Changing an antibody's interface with a hydrogenase iron-sulfur subunit

The target is a bacterial hydrogenase iron-sulfur subunit, or possibly one domain of it. The site spans two helical stretches that mix hydrophobic and charged side chains.

Target sequence: MTRENKKIIAFCCAESAYRAADRAGRLRIRYPDNVRVIRIPCAGRVSVLHILKAFEKGAAGVLVMGCQEGACRHLTGNIRAKERVKYAKDLLKEVGINGQRVKMVNFGPDMAQKFAREIEEMVEKIKEEK

Starting antibody Fv: VH: QVQLQESGPGLVKPSETLSLTCTVSGFSVSDNDWHWVRQAPGKGLEWLGVINKSGTTNYNTPFTSRLTISVDTSKNQFSLKLSSVTAADTAVYYCARGHLLTLDHWGQGTLVTVSS VL: EIVLTQSPDFQSVTPKEKVTITCRASQSVIILLHWYQQKPDQSPKLLIKHSYILVSGIPSRFSGSGSGTDFTLTINSLEAEDAATYYCQQSVQPPWTFGQGTKLEIK

Predicted starting complex, target first:
Amino acid sequence: MTRENKKIIAFCCAESAYRAADRAGRLRIRYPDNVRVIRIPCAGRVSVLHILKAFEKGAAGVLVMGCQEGACRHLTGNIRAKERVKYAKDLLKEVGINGQRVKMVNFGPDMAQKFAREIEEMVEKIKEEK
Amino acid sequence: QVQLQESGPGLVKPSETLSLTCTVSGFSVSDNDWHWVRQAPGKGLEWLGVINKSGTTNYNTPFTSRLTISVDTSKNQFSLKLSSVTAADTAVYYCARGHLLTLDHWGQGTLVTVSS
Amino acid sequence: EIVLTQSPDFQSVTPKEKVTITCRASQSVIILLHWYQQKPDQSPKLLIKHSYILVSGIPSRFSGSGSGTDFTLTINSLEAEDAATYYCQQSVQPPWTFGQGTKLEIK
Repeated sequence: MTRENKKIIAFCCAESAYRAADRAGRLRIRYPDNVRVIRIPCAGRVSVLHILKAFEKGAAGVLVMGCQEGACRHLTGNIRAKERVKYAKDLLKEVGINGQRVKMVNFGPDMAQKFAREIEEMVEKIKEEK
Repeated sequence: QVQLQESGPGLVKPSETLSLTCTVSGFSVSDNDWHWVRQAPGKGLEWLGVINKSGTTNYNTPFTSRLTISVDTSKNQFSLKLSSVTAADTAVYYCARGHLLTLDHWGQGTLVTVSS
Repeated sequence: EIVLTQSPDFQSVTPKEKVTITCRASQSVIILLHWYQQKPDQSPKLLIKHSYILVSGIPSRFSGSGSGTDFTLTINSLEAEDAATYYCQQSVQPPWTFGQGTKLEIK
């Protein structure tokens, strides 16, 4: 089994990244198909436990996709998500997993190309690791 | 090296408030999570609660109405207050640092006896 | 609340023998299961973090394994100073909980 067959879990904010993902589908923008999109109300709902559970279930990478900075109704939601992703990176490093396998990214609802690029970049990052 | 030291009265009367302070050296109290754990004589370990670096607290269920954990950044300390104590609260109390979901540094412990 | 059940409660062991202590969780704790050693009249000391990561300064005769609900602490060649009580602890969700402890004595 190659790493390109392993899943990427993308937690997508309903108001931004999820709409960008939907737009990418409507525009038929190509990106790797080994991603599972999970719709969430806010990136601030993603916990360190959610991230760890994804890796336990076989995820090769996790993306936390929130609103554009300054556009989030809940300012603390993006701050909390960023802090939790940083904490998850540190914990993954302790157990021998590259911390770059988890990433926080910000989106507007029309950013379909950015959505595709971020998936592609995570896939390439995983392939570059041994 | 991180050092943690508990201090406070060793004897507390029933119905009063048990108050302990943990003095931290080697790390900033504002940069870490801080826990209290206790151990009744001859018994196992019981987690009491935590104050996170964000200032958020979480207390073990039996203690939610009686327990307060707080931070004093000017003294590099955090503290425990447990109100309405009974003989069942007699224990050795430990402060501990939370790091990456472990308790990696512990104080030496202080015995608190609840007696008339 | 996640209940951790250790086995055995007590074990008397000959030096240089292999010792195995188990911890069973009432629900999955992933790998967020840690082992502590407590000698008489001392504070607990973290030995193994995240199921299998040996803490710096801990002798290599200690090892840990497991994920999900079943975890094992192993001492490959017991030494006299290993006489202590051992606790497992989960940190996957509050309240954080400890096992009831396993007391090791030297024969």

One stretch presents Leu49, Leu52, Lys53 and Glu56, the other Tyr87, Asp90, Leu91, Glu94 and Val95. Antibody residues are labelled heavy or light and numbered sequentially along each chain; unlabelled residues are the target's. All structures and binding effects here come from computation rather than experiment. Each mutant is built from and compared with the reference, the best design so far.

1. Light p.Ile30Leu and p.Tyr52Glu replace an isoleucine resting on Lys53 and Glu56 and a tyrosine grazing Val95. The mutant is predicted to bind far worse, with no reliable pose. Altered branching or the new negative charge could be responsible.

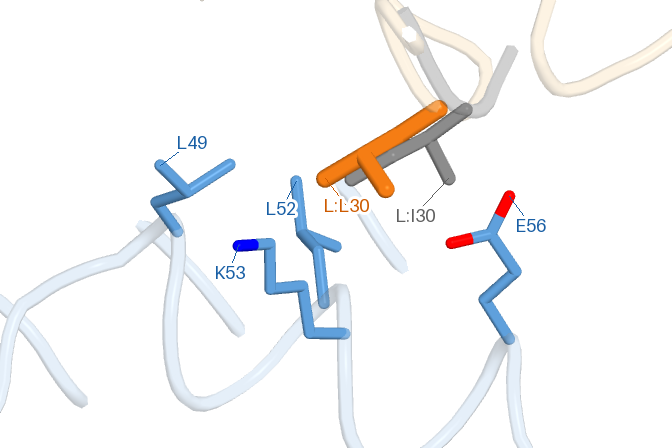
Light p.Ile30Leu, with the old side chain gray, the new one orange, and target Leu52, Lys53 and Glu56 blue. Each close-up shows one of several predicted models, with close polar atoms joined by dashes; the text counts only contacts that most of the models share.

2. Light p.Val55Ala and p.Val92Ala shorten two valines, the first without a stable contact, the second touching Leu49. The pair is computed to be unfavorable, and its pose is uncertain. Lost packing against Leu49 is a plausible cause.

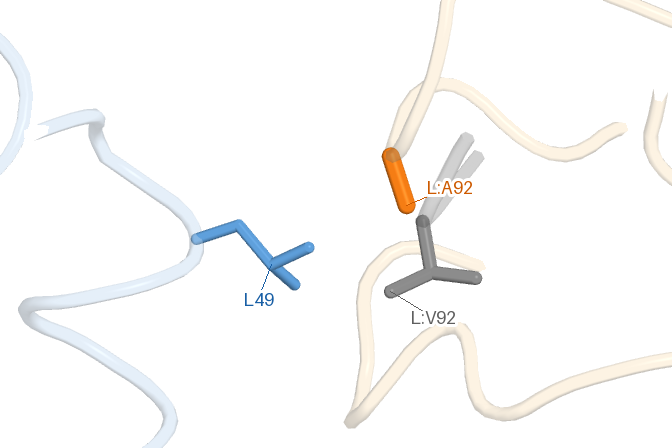
Light p.Val92Ala beside target Leu49.

3. Light p.Ile53Val removes one carbon from a CDR-L2 side chain lying against Val95. This mutant is predicted to bind better and becomes the reference. Valine meets the same residue, so the contacts do not explain the gain.

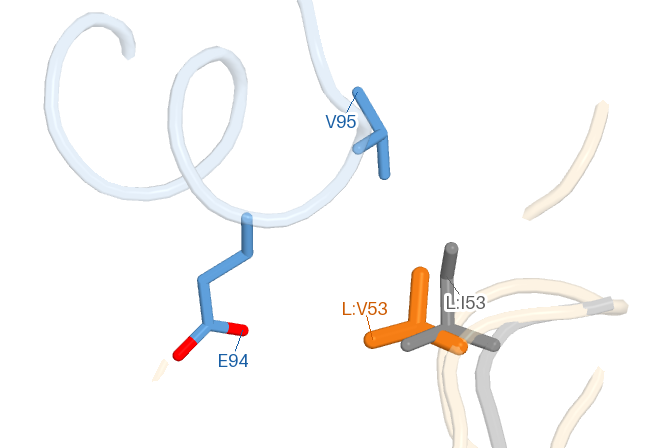
Light p.Ile53Val with target Glu94 and Val95.

4. Heavy p.Leu101Phe changes a CDR-H3 residue that touches Tyr87 and Leu91 and hydrogen-bonds to Tyr87 through its backbone. Light p.Tyr52Phe alters a hydrogen-bond partner of the Val95 backbone, while light p.Ser91Gly and p.Pro94His affect positions without lasting contacts. The set is computed to be favorable, and all four are carried forward. Heavy Phe101 gives up the hydrogen bond but adds Val48 to its contacts, and light Phe52 rests on Val95. Broader hydrophobic coverage may help, though no change is isolated.

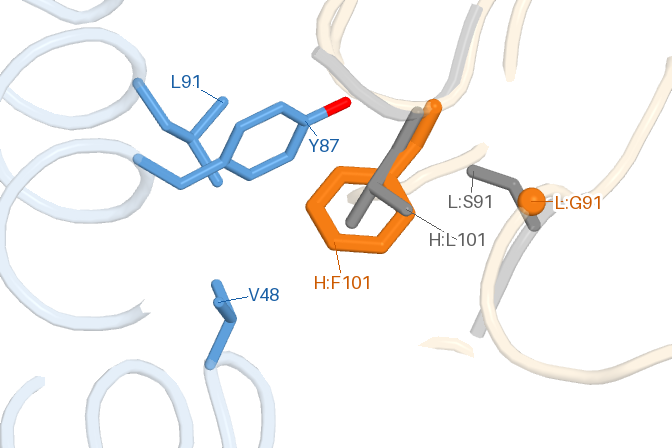
Heavy p.Leu101Phe and light p.Ser91Gly with target Val48, Tyr87 and Leu91.

5. Heavy p.Leu100Gly removes a side chain lying across Tyr87, Asp90, Leu91 and Glu94. Light p.Ser28Arg and p.Ile30Asn alter residues by Glu56, and light p.His50Tyr replaces a histidine that touches Leu91 and Val95 and hydrogen-bonds to Glu94. Predicted binding is far worse, and no dependable pose emerges. Several central contacts are probably disturbed together.

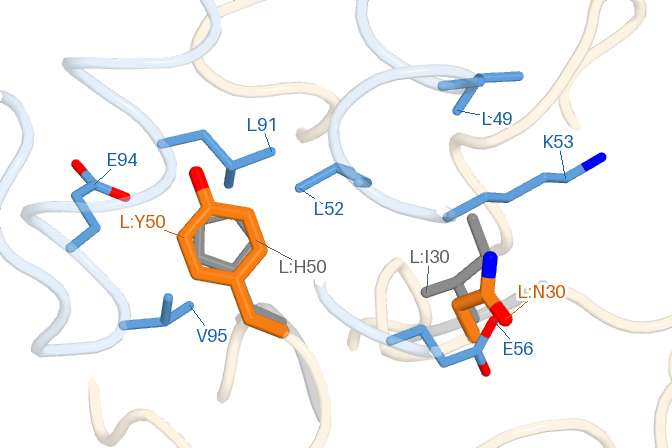
Light p.His50Tyr and p.Ile30Asn laid onto the reference pose, with target Lys53, Glu56, Leu91 and Glu94.

6. Heavy p.Phe101Ser takes the ring away from Val48, Tyr87 and Leu91, while light p.Val92Phe enlarges the residue on Leu49. The combination is computed to be unfavorable. Light Phe92 still meets Leu49, but heavy Ser101 offers only a backbone hydrogen bond to Tyr87, and heavy Leu100 loses its own. Serine likely leaves the hydrophobic patch uncovered.

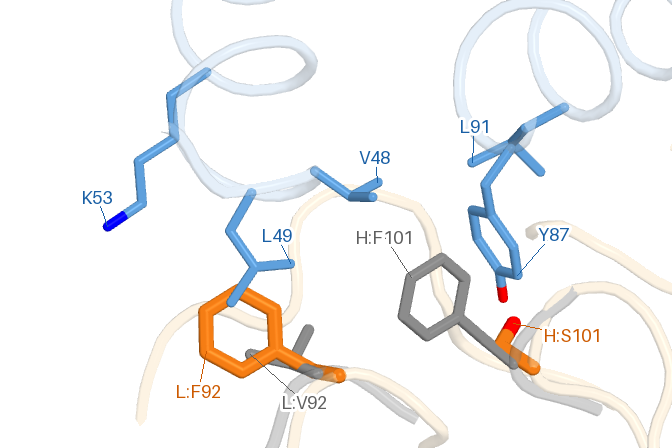
Heavy p.Phe101Ser and light p.Val92Phe with target Val48, Leu49, Tyr87 and Leu91.

7. Heavy p.Phe101Ile replaces the same ring, alongside light p.Ser28Arg near Glu56, light p.Leu32Phe on Leu52 and Leu91, and light p.His50Arg at the Glu94 hydrogen bond. The mutant is predicted to bind far worse and cannot be placed with confidence. Crowding around Leu91 is one possibility.

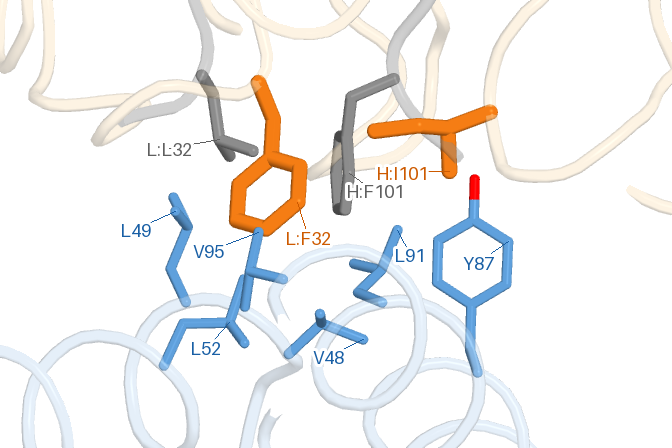
Light p.Leu32Phe and heavy p.Phe101Ile with target Val48, Leu52, Tyr87 and Leu91.

8. Light p.Lys49Tyr changes a framework lysine that forms a salt bridge with Glu94. Alone, it is computed to be strongly unfavorable, leaving no trustworthy pose. Tyrosine cannot supply a positive charge, which suggests that this ion pair matters even though it comes from outside the CDRs.

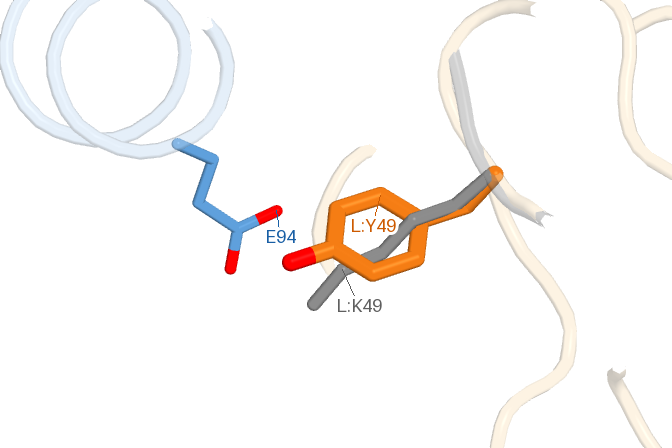
Light p.Lys49Tyr overlaid on the reference pose beside target Glu94.

9. Light p.Ser28Thr and p.Ile30Phe alter the residues by Glu56, light p.Ile31Leu one on Val95, and light p.His50Phe the histidine bonded to Glu94. The result is predicted to bind far worse. Light Phe30 additionally reaches Leu49, but light Leu31 only brushes Val95, light Phe50 lacks the hydrogen bond, and heavy Leu100 leaves Leu91. The added aromatic surface apparently cannot offset these losses.

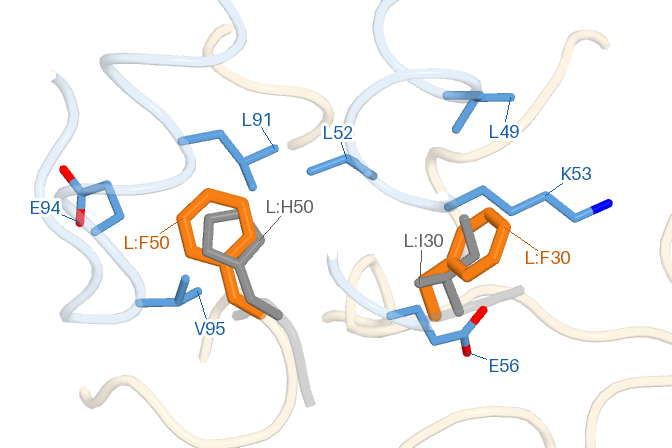
Light p.His50Phe and p.Ile30Phe with target Leu49, Glu56, Glu94 and Val95.

10. Heavy p.Leu100Val and p.Phe101Gly shrink the pair covering Tyr87 and Leu91, while light p.Ile31Met and p.Phe52Met replace two neighbors of Val95. Together they are computed to be unfavorable. The pose shifts: heavy Ser54 and Thr56 hydrogen-bond to target Glu83, and light Ser28 to Glu56. The light Lys49 salt bridge disappears and packing thins on Leu52, Tyr87, Leu91 and Val95, probably outweighing the new bonds.

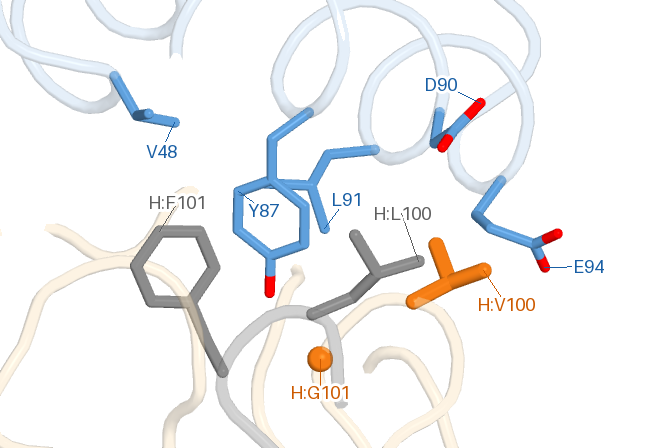
Heavy p.Leu100Val and p.Phe101Gly with target Tyr87, Asp90, Leu91 and Glu94.

11. Heavy p.His99Pro changes a residue skimming Tyr87 and Glu94, and heavy p.Phe101Arg the ring on Val48, Tyr87 and Leu91. Binding is predicted to be worse. The proline makes no stable contact and the arginine only a backbone hydrogen bond to Tyr87, although light Ser28 gains a bond to Lys53. A charged side chain seems poorly matched to this hydrophobic patch.

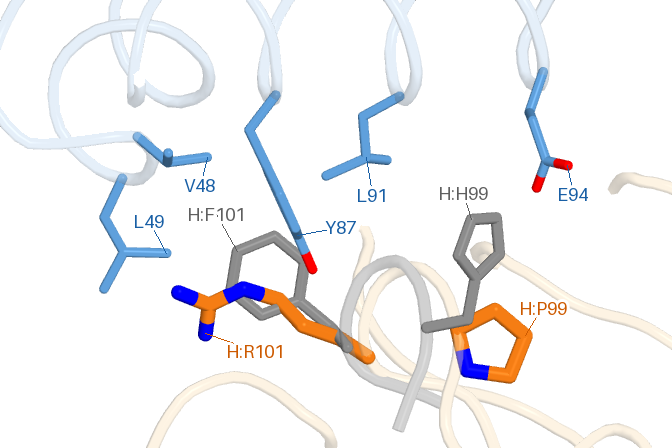
Heavy p.Phe101Arg and p.His99Pro with target Val48, Tyr87, Leu91 and Glu94.

12. Heavy p.Leu100Asp and p.Phe101Met alter the pair on Tyr87 and Leu91, joined by light p.Lys49Arg at the Glu94 salt bridge and light p.Phe52Tyr on Val95. This set is computed to be highly unfavorable, with an unresolved pose. The new aspartate may be repelled by Asp90 and Glu94.

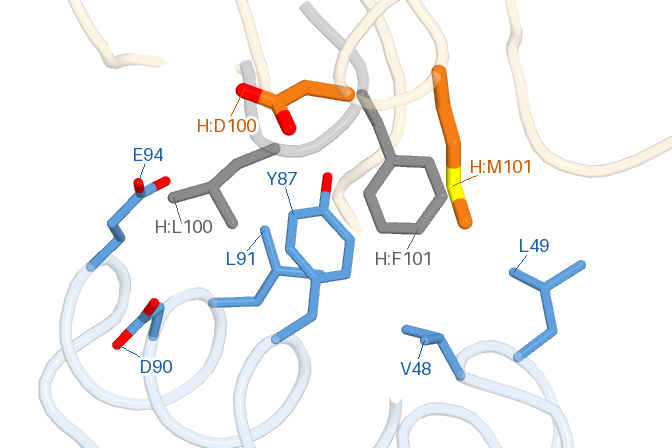
Heavy p.Leu100Asp and p.Phe101Met with target Tyr87, Asp90, Leu91 and Glu94.

13. Heavy p.Leu100Tyr and light p.Lys49Asn replace two partners of Glu94, one packing against it and one also pairing with its charge. The mutant is predicted to bind far worse and has no convincing pose. Charge loss would fit mutant 8, though the bulky tyrosine may contribute.

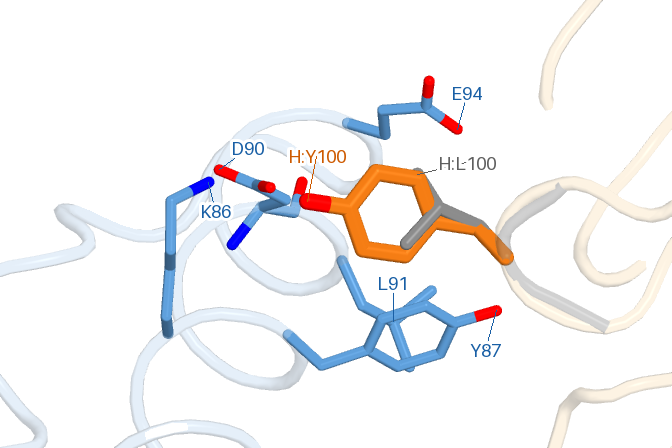
Heavy p.Leu100Tyr laid onto the reference pose, with target Tyr87, Asp90, Leu91 and Glu94.

14. Light p.Ile30Asp changes the residue on Lys53 and Glu56, and light p.His50Tyr the one on Leu91, Glu94 and Val95. The computed effect is strongly unfavorable. Without a reliable pose, the contacts cannot show which change matters more.

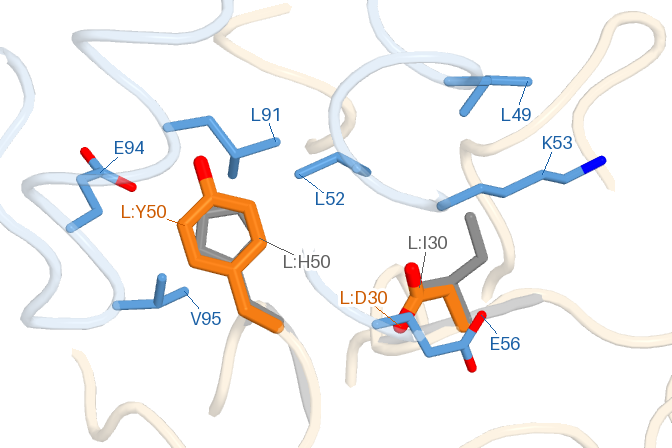
Light p.His50Tyr and p.Ile30Asp overlaid on the reference pose, with target Lys53, Glu56, Glu94 and Val95.

15. Light p.Ile30Asp now comes alone, replacing the isoleucine against Lys53 and Glu56. It too is predicted to bind far worse, again without a settled pose. Although Lys53 offers an opposite charge, aspartate likely sacrifices nonpolar packing and may repel Glu56.

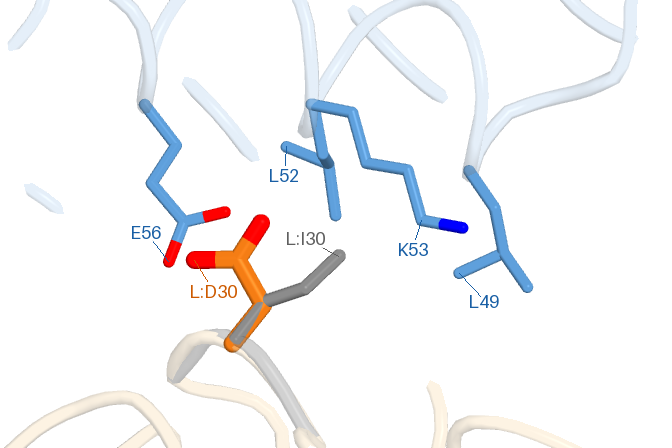
Light p.Ile30Asp placed on the reference pose, with target Leu52, Lys53 and Glu56.

16. Heavy p.Thr102Lys changes a CDR-H3 residue with no persistent contact, and light p.Phe52Tyr returns a hydroxyl to the ring on Val95. The pair is computed to be favorable, giving a new reference. Heavy Lys102 forms a salt bridge with Glu94, while light Tyr52 only grazes Val95. Heavy Phe101 also reaches Leu49, and light Ile31 meets Leu52. The extra ion pair plausibly helps, but it is not tested alone.

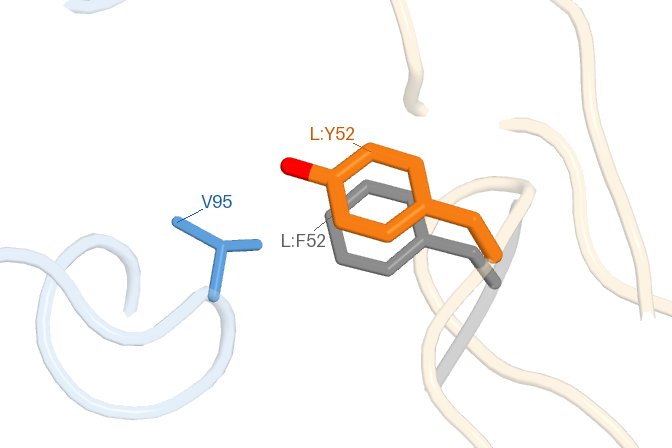
Light p.Phe52Tyr beside target Val95.

17. Light p.Leu32Ser shrinks the residue spanning Leu52 and Leu91, and light p.Val53Tyr enlarges one on Val95. Far worse binding is predicted. Light Tyr53 touches Val95 and hydrogen-bonds to its backbone, and heavy Phe101 gains a backbone bond to Tyr87. However, light Ser32 hardly reaches Leu52, and light Ile31 loses it. The missing hydrophobic packing probably costs more than the bonds return.

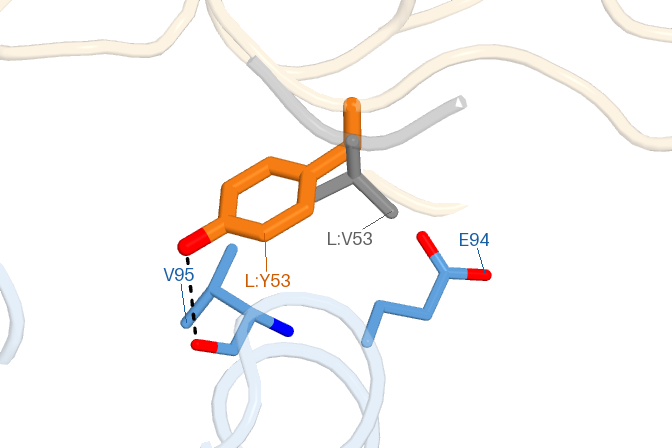
Light p.Val53Tyr with target Glu94 and Val95.

The best design overall is mutant 16, predicted to bind far better than the start and modelled with a confident interface. It carries heavy p.Leu101Phe and p.Thr102Lys with light p.Ile53Val, p.Ser91Gly and p.Pro94His; light position 52 is back to its starting tyrosine.

Final sequence: VH: QVQLQESGPGLVKPSETLSLTCTVSGFSVSDNDWHWVRQAPGKGLEWLGVINKSGTTNYNTPFTSRLTISVDTSKNQFSLKLSSVTAADTAVYYCARGHLFKLDHWGQGTLVTVSS VL: EIVLTQSPDFQSVTPKEKVTITCRASQSVIILLHWYQQKPDQSPKLLIKHSYVLVSGIPSRFSGSGSGTDFTLTINSLEAEDAATYYCQQGVQHPWTFGQGTKLEIK

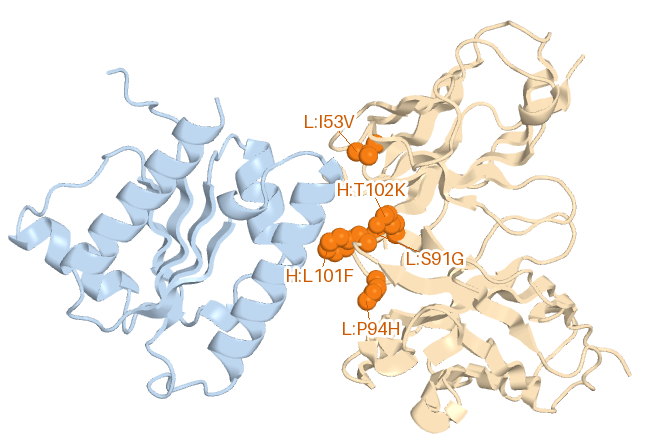
The whole final complex, with the target pale blue, the antibody pale orange and side chains that differ from the start as orange spheres.

The predictions favor a binder that covers both helical stretches with hydrophobic side chains. Heavy position 100 suits a leucine across Tyr87, Asp90, Leu91 and Glu94, and heavy 101 a phenylalanine over Val48, Leu49, Tyr87 and Leu91. Aliphatic residues complete the surface: light Ile30, Ile31 and Leu32 around target Leu52, light Val92 on Leu49, and light Val53, preferred to isoleucine, on Val95.

Around Glu94, they favor polar partners: a salt bridge from light Lys49, a hydrogen bond from light His50 and, probably, a second bridge from heavy Lys102. The clearest things to avoid are aspartate at light 30 and tyrosine at light 49, each computed to be strongly unfavorable alone. The combined mutants also argue, less directly, against replacing heavy Leu100, heavy Phe101, light Leu32 or light His50, and against trading hydrophobic packing for extra hydrogen bonds.